A nanobody against an IS402-like domain protein

The target is an insertion element IS402-like domain-containing protein from Candidatus Roizmanbacteria, possibly a single domain of it: MYDITKLVSKKVFEKLIKLLPTPKQQRRGRKRIGKKALLNGILQVLVNGVVWRKVTYCGCGYASCWRYFQELQRRGKLKLI

The starting binder is a nanobody of 122 residues: QVQLVESGGGLVQAGGSLRLSCAASGLEYIYVIFGWFRQAPGKEREFVAAIILGLVTAYADSVKGRFTISRDNSKNTQYLQMNSLKPEDTAVYYCAARAFRRDGSPPAKMYWGQGTQVTVSS

In silico complex, binder last:
Amino acid sequence: MYDITKLVSKKVFEKLIKLLPTPKQQRRGRKRIGKKALLNGILQVLVNGVVWRKVTYCGCGYASCWRYFQELQRRGKLKLI
Amino acid sequence: QVQLVESGGGLVQAGGSLRLSCAASGLEYIYVIFGWFRQAPGKEREFVAAIILGLVTAYADSVKGRFTISRDNSKNTQYLQMNSLKPEDTAVYYCAARAFRRDGSPPAKMYWGQGTQVTVSS
Repeated sequence: MYDITKLVSKKVFEKLIKLLPTPKQQRRGRKRIGKKALLNGILQVLVNGVVWRKVTYCGCGYASCWRYFQELQRRGKLKLI
Repeated sequence: QVQLVESGGGLVQAGGSLRLSCAASGLEYIYVIFGWFRQAPGKEREFVAAIILGLVTAYADSVKGRFTISRDNSKNTQYLQMNSLKPEDTAVYYCAARAFRRDGSPPAKMYWGQGTQVTVSS
């Protein structure tokens, strides 16, 4: 089976980070989750096939990653067709 | 279900060009990866080119500089412009998408087109 995770190289990840907006502020206790951590969590789900509840390295859990993904869609930043 | 329909394959002489098209149809889906893979006889399917999250293009090293992936922003259609074709580019080219329903939950699934033959003669 082709390993689709090879498509998101370090260079691709860095390009994505530059193109994506800063997350809108949401208070979750006192922590702010950076864009890189959120994108890393999103990519675990979308590319690596991880279920949302098992996303790691995202800070306060999967919900922040899911909301950032939804925000990107609403703002037209991910015209994913 | 996502349906992917390829077109544009055919026979071309080495050094020539072809343009492949892939139309995606389906209900409200989010397409994480939308691109092309190919499989030559006796070989495993290999990555060719893709648009990732609708934002960044990626290419296999063997096609960089010769192939360009693009899409029509107003349609669920993407294109693969193949220039400077070589006999080793001969393969069945598959449109592929990793996608899931907008109102559903991951994981995303891989969807494949039927394939279109590209034959590059000497």

The site is largely hydrophobic. The binder's CDR2 loop lies against target Leu7, Val12, Lys15, Leu16 and Leu20, while CDR1 reaches target Leu7, Leu46, Leu80 and Ile81. CDR3 covers target Ile4, Phe69 and several residues from Val45 to Trp52, and two framework phenylalanines meet target Tyr2. Numbering runs sequentially along each chain, not by an antibody scheme. Every structure and binding outcome here is a computed prediction, not a measurement.

The first round makes I52V/L55R in CDR2, where Ile52 rests on target Leu7 and Val12, and Leu55 on target Leu16 and Leu20. In the presence of this pair, predicted binding appears greatly diminished. The binder can no longer be placed reliably. A smaller side chain or a charge among leucines could each be responsible.

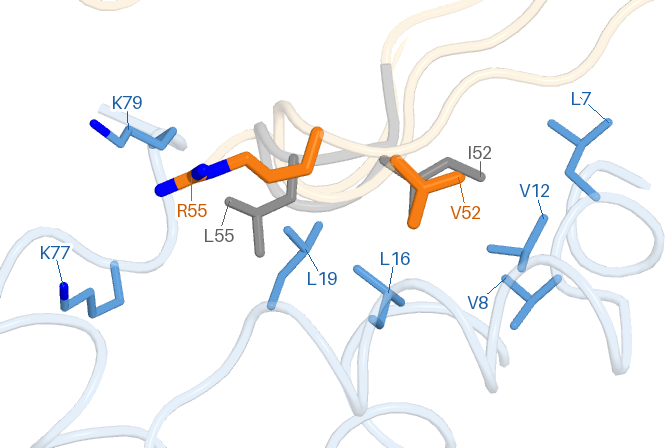
I52V/L55R is shown with old side chains in gray, new ones in orange, and target residues, including Leu7, Val12 and Leu16, in blue. In every panel, a dashed line is a polar contact in that particular model; the text counts only contacts that most of the models share.

Round 2 makes L55F alone, at the leucine touching target Leu16 and Leu20. It is likely, relative to the running best, detrimental to predicted binding. The ring keeps target Leu16 but trades Leu20 for Leu19 and Lys79, and binder Trp112 picks up target Met1. A flat ring may fit here less well than a branched chain.

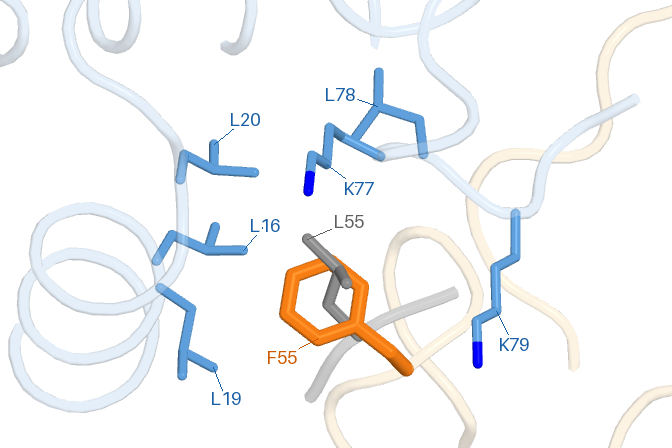
L55F is shown with target Leu16, Leu19, Leu20 and Lys79.

Round 3 makes R98H in CDR3, where the arginine lies against target Ile4 and Val47 and hydrogen-bonds to the backbone of Leu46 and Val47. Our model estimates that binding is essentially unchanged, and the arginine stays. Histidine reproduces these contacts, although binder Phe100 loses target Phe69. Packing and hydrogen bonding may matter more here than a full positive charge.

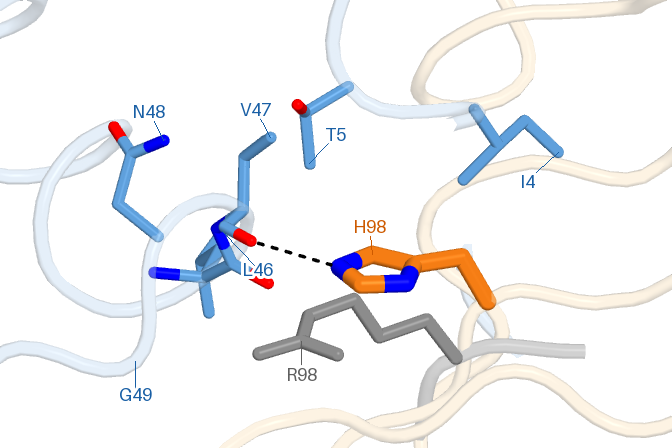
R98H is shown with target Ile4, Leu46 and Val47.

Round 4, V32L/L55W, enlarges the CDR1 valine touching target Leu46 and the CDR2 leucine touching target Leu16 and Leu20. With both present, modelled binding appears diminished. No dependable arrangement of the complex emerges, so crowding by either larger side chain is only a conjecture.

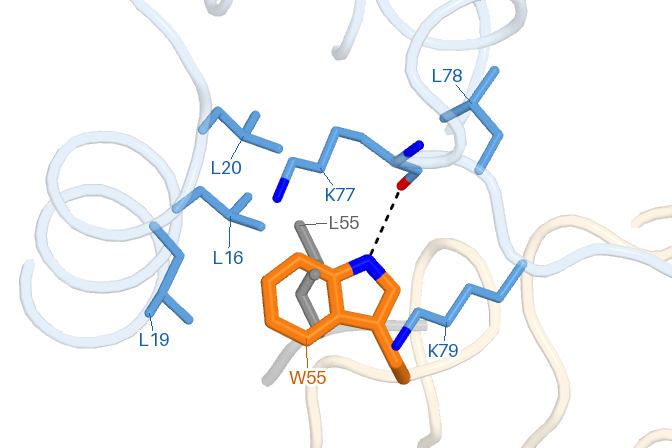
L55W is shown with target Leu16, Leu19 and Leu20.

Round 5 makes F100A/R102P in CDR3, where Phe100 contacts target Leu46 and Phe69, and Arg102 only grazes target Gln73. The pair is predicted to be beneficial for binding and is carried forward as the running best. Binder Ala100 hardly reaches target Leu46, but the proline sits against target Leu80 and its backbone hydrogen-bonds to target Gln70 and Gln73. Binder Tyr29 also gains a main-chain hydrogen bond with target Ile81. Proline may stiffen the loop while alanine makes room, though their contributions cannot be separated.

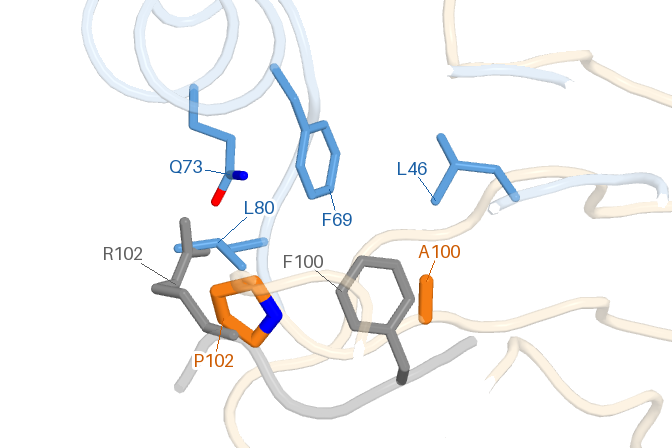
F100A/R102P is shown with target Leu46, Phe69, Gln73 and Leu80.

Round 6 makes Y29V/I30E in CDR1. The tyrosine holds that bond to target Ile81, and the isoleucine now lies against target Phe69, Gln73 and Leu80. With these substitutions, predicted binding appears much weaker. The valine finds no lasting contact, and the glutamate merely brushes target Gln73, Leu78 and Lys79. A carboxylate probably suits this mostly nonpolar patch poorly, but either change may contribute.

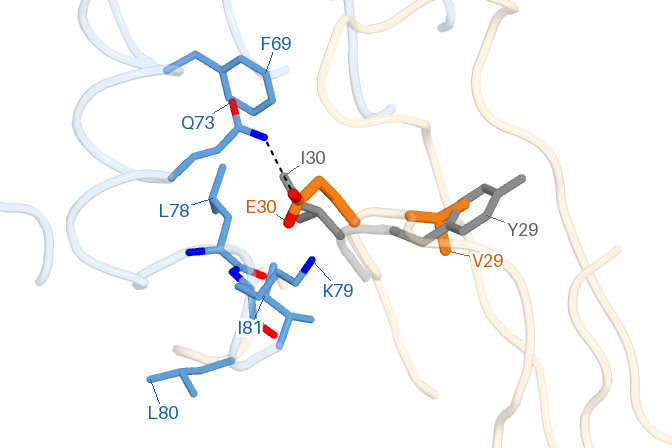
Y29V/I30E is shown with target Phe69, Gln73, Leu80 and Ile81.

Round 7, Y31W/V56I, alters the CDR1 tyrosine on target Ile81 and the CDR2 valine on target Val12, Lys15 and Leu16. Relative to the running best, it is expected to be detrimental to binding. Isoleucine keeps the valine's partners, whereas tryptophan has no stable contact. This points toward binder position 31 without isolating it.

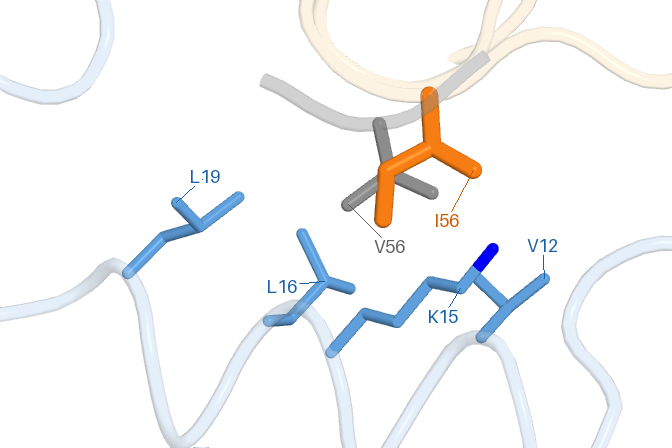
V56I is shown with target Val12, Lys15 and Leu16.

Round 8 makes L53F at a CDR2 leucine touching target Leu16 and Leu78. Our model estimates little change in binding, and the leucine is retained. The binder shifts, and the ring meets target Val8, Val12, Leu16, Leu43, Val47 and Ile81. Binder Tyr29 and Ile30 lose contacts in the move, which plausibly cancels the gain.

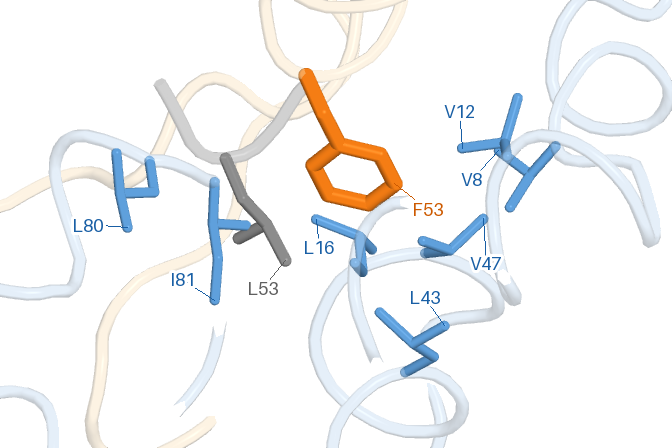
L53F is shown with target Val12, Leu16, Leu43 and Val47.

Round 9 makes R98V/D103L in CDR3. The arginine engages target Ile4, Leu46 and Val47, and the aspartate's backbone hydrogen-bonds to target Trp52. In the presence of the pair, computed binding appears sharply diminished. Valine keeps only target Ile4, and leucine just skims target Val45 and Trp52. Unlike histidine, valine has no side-chain hydrogen-bond donor, which may explain part of the loss.

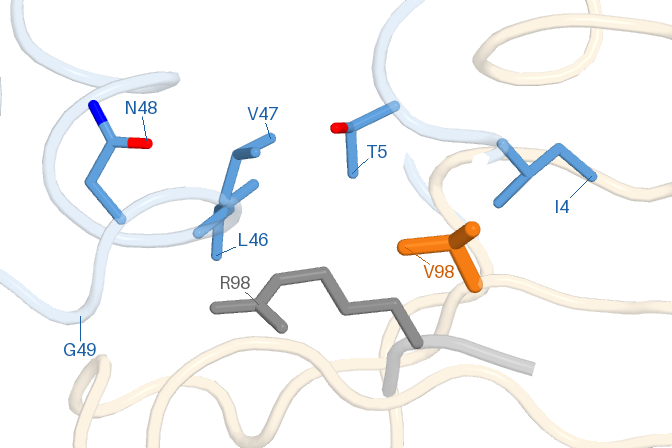
R98V is shown with target Ile4, Leu46 and Val47.

Round 10, I30V/D103L, trims the isoleucine on target Phe69, Gln73 and Leu80 and again replaces the aspartate bonded to target Trp52. The combination is predicted to be strongly detrimental to binding. Both new residues make only glancing contacts, and binder Pro102 loses target Gln70 and Leu80. Valine may be too short, but D103L also features in the previous large loss and could be responsible.

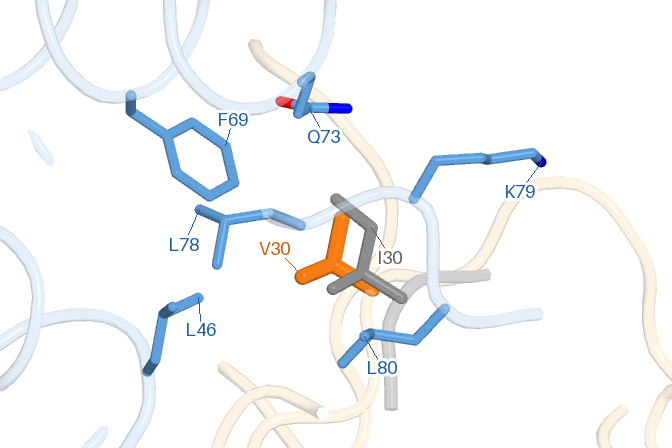
I30V is shown with target Phe69, Gln73, Leu78 and Leu80.

Round 11 makes P106G at a CDR3 proline that has no persistent target contact in the running best. Our model estimates that it greatly diminishes binding. Glycine has no such contact either, yet binder Tyr29, Arg98 and Pro102 lose hydrogen bonds to target Ile81, Leu46 and Gln70, respectively. Proline restricts the backbone and glycine frees it, so a loosened loop is a reasonable inference.

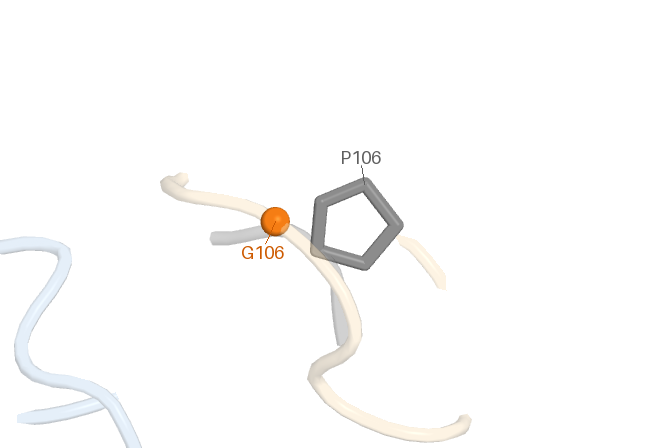
P106G is shown, with no target residue close enough to draw.

Round 12 makes V32S at the CDR1 valine on target Leu46. With serine present, predicted binding appears about the same, and the valine stays. Serine still touches target Leu46 and adds a hydrogen bond to its backbone, while contacts elsewhere are both gained and lost. The new bond may only repay the cost of taking a hydroxyl out of water.

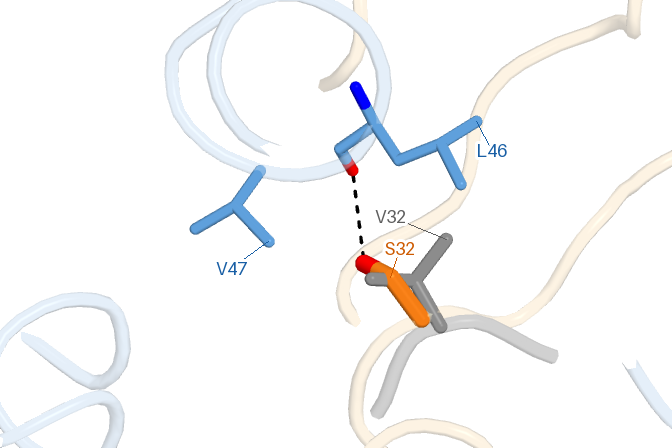
V32S is shown with target Leu46 and Val47.

Round 13 makes I33M in CDR1, where the isoleucine spans target Ile4 and Leu7. Relative to the running best, it is likely very detrimental to modelled binding. Methionine holds only target Ile4, and CDR3 loses hydrogen bonds to target Leu46 and Gln70. Although also hydrophobic, the flexible chain may brace its surroundings less well than branched isoleucine.

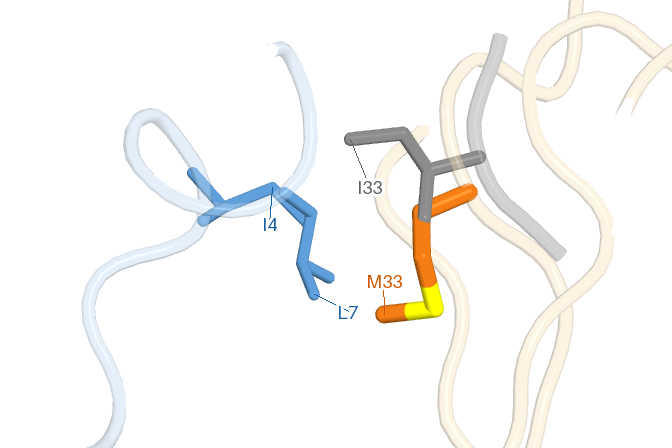
I33M is shown with target Ile4 and Leu7.

Round 14, L55Y, returns to the leucine on target Leu16 and Leu20. Our model estimates that it diminishes binding. Tyrosine keeps both partners, adds target Leu19 and hydrogen-bonds to the backbone of target Lys77, but binder Ile30, Ile33 and Arg98 each give up an interaction. As with phenylalanine, accommodating a ring may cost more than its local contacts return.

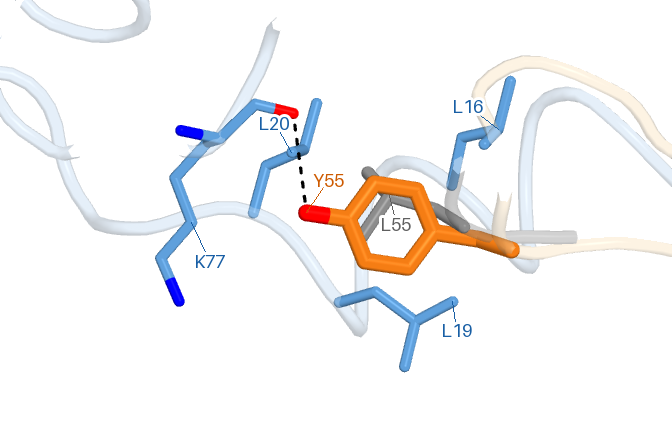
L55Y is shown with target Leu16, Leu19, Leu20 and Lys77.

Round 15 makes I52W at the CDR2 isoleucine against target Leu7 and Val12. In its presence, predicted binding appears severely diminished. The model finds no trustworthy placement from which to read contacts. The indole may simply be too large for this space.

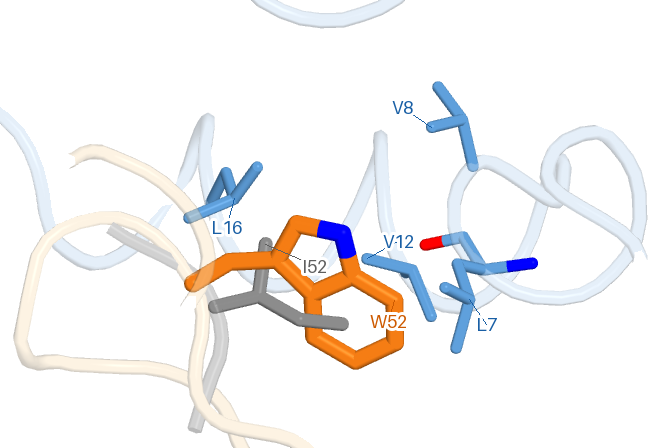
I52W is shown with target Leu7, Val8, Val12 and Leu16.

Round 16 makes I30D/P102D. The isoleucine touches target Phe69, Gln73 and Leu80, and the proline engages target Gln70, Gln73 and Leu80. The pair is expected to be highly detrimental to binding. Binder Asp30 retains only target Leu80, while binder Asp102 loses the hydrogen bonds and scarcely reaches target Phe69 and Gln73. Two charges near nonpolar side chains, together with a more flexible loop, could account for this.

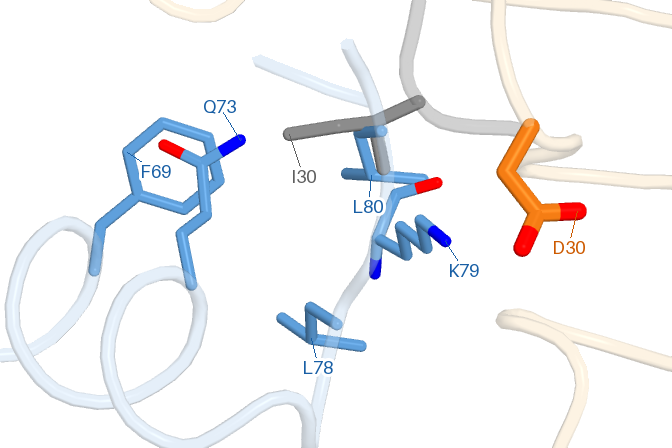
I30D is shown with target Phe69, Gln73 and Leu80.

Round 17 makes A108T at a CDR3 alanine in marginal contact with target Leu46. Our model estimates that it boosts binding, and it joins the running best. Threonine itself makes no steady contact. Binder Ile30 trades target Leu80 for Leu78, binder Arg71 gains target Ile81, and binder Pro106 gains target Val50, while binder Arg98 loses some of its hold. The effect seems indirect, and the contacts do not clearly explain it.

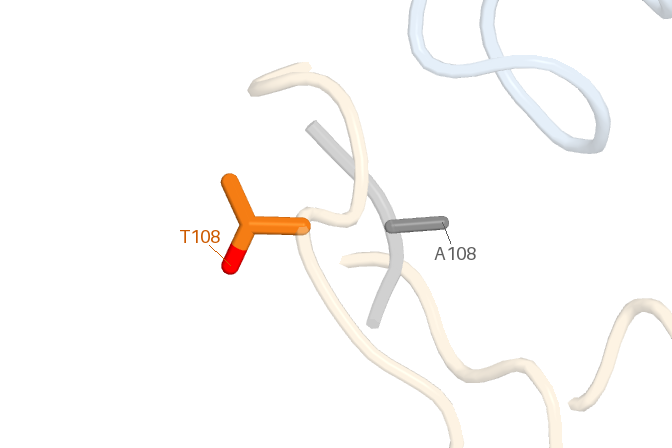
A108T is shown with the old binder laid onto the new pose and no target residue close enough to draw.

Round 18, I30S/P107G, replaces the isoleucine now on target Phe69, Gln73 and Leu78 and a CDR3 proline on target Leu46. With both substitutions present, computed binding appears far weaker. Serine only brushes target Leu78, glycine only brushes target Trp52, and binder Gly104 loses its backbone bond to that tryptophan. Lost packing and a slacker loop are both plausible causes.

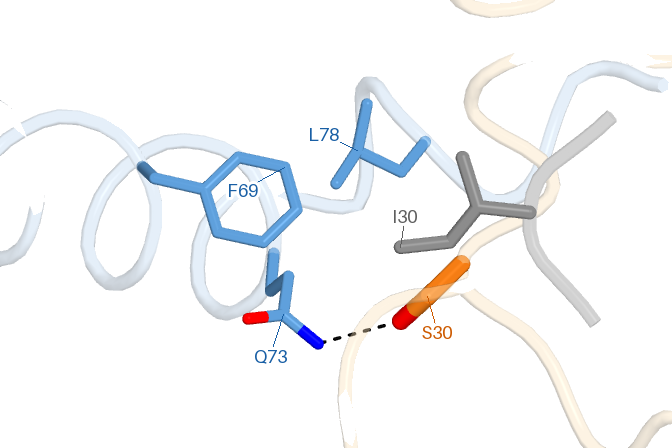
I30S is shown with target Phe69, Gln73 and Leu78.

The best design overall carries F100A/R102P/A108T and is predicted to bind far better than the start, with a confidently modelled interface: QVQLVESGGGLVQAGGSLRLSCAASGLEYIYVIFGWFRQAPGKEREFVAAIILGLVTAYADSVKGRFTISRDNSKNTQYLQMNSLKPEDTAVYYCAARAARPDGSPPTKMYWGQGTQVTVSS

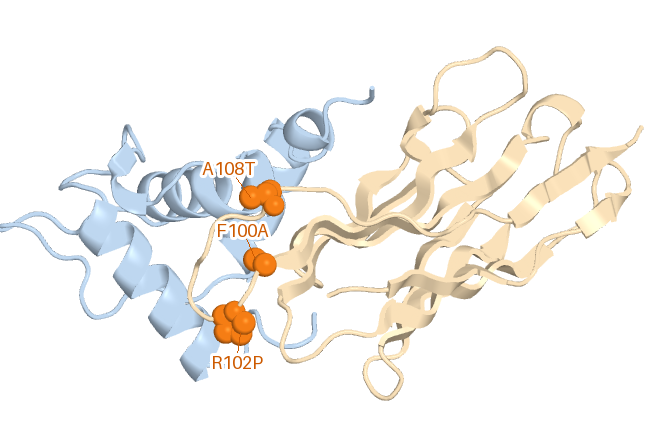
The whole final complex is shown with the target in pale blue, the binder in pale orange and the F100A/R102P/A108T side chains as orange spheres.

Against this target, the predictions favor branched aliphatic side chains of moderate size. Binder Ile33 covers target Ile4 and Leu7, and binder Ile52, Leu53, Leu55 and Val56 cover the nonpolar surface from target Leu7 to Leu20. Methionine at binder position 33, tryptophan at 52 and rings at 55 are disfavored, whereas phenylalanine at 53 and serine at 32 are tolerated. Binder Ile30 and Tyr31 seem worth keeping against target Phe69, Leu78 and Ile81, although each is replaced only alongside another substitution.

In CDR3, the predictions favor a side chain at 98 that can both pack and donate a hydrogen bond to the target backbone near Val47, as arginine and histidine do. They also favor binder Ala100 with Pro102, Thr108, and a loop whose backbone bonds to target Gln73 and Trp52. Every variant that removes a proline from this loop or includes D103L is predicted to bind far worse, though only P106G is tested alone. Added bulk and extra local contacts are poor guides here, and the modelled interface seems to reward close hydrophobic fit and a conformationally restrained CDR3.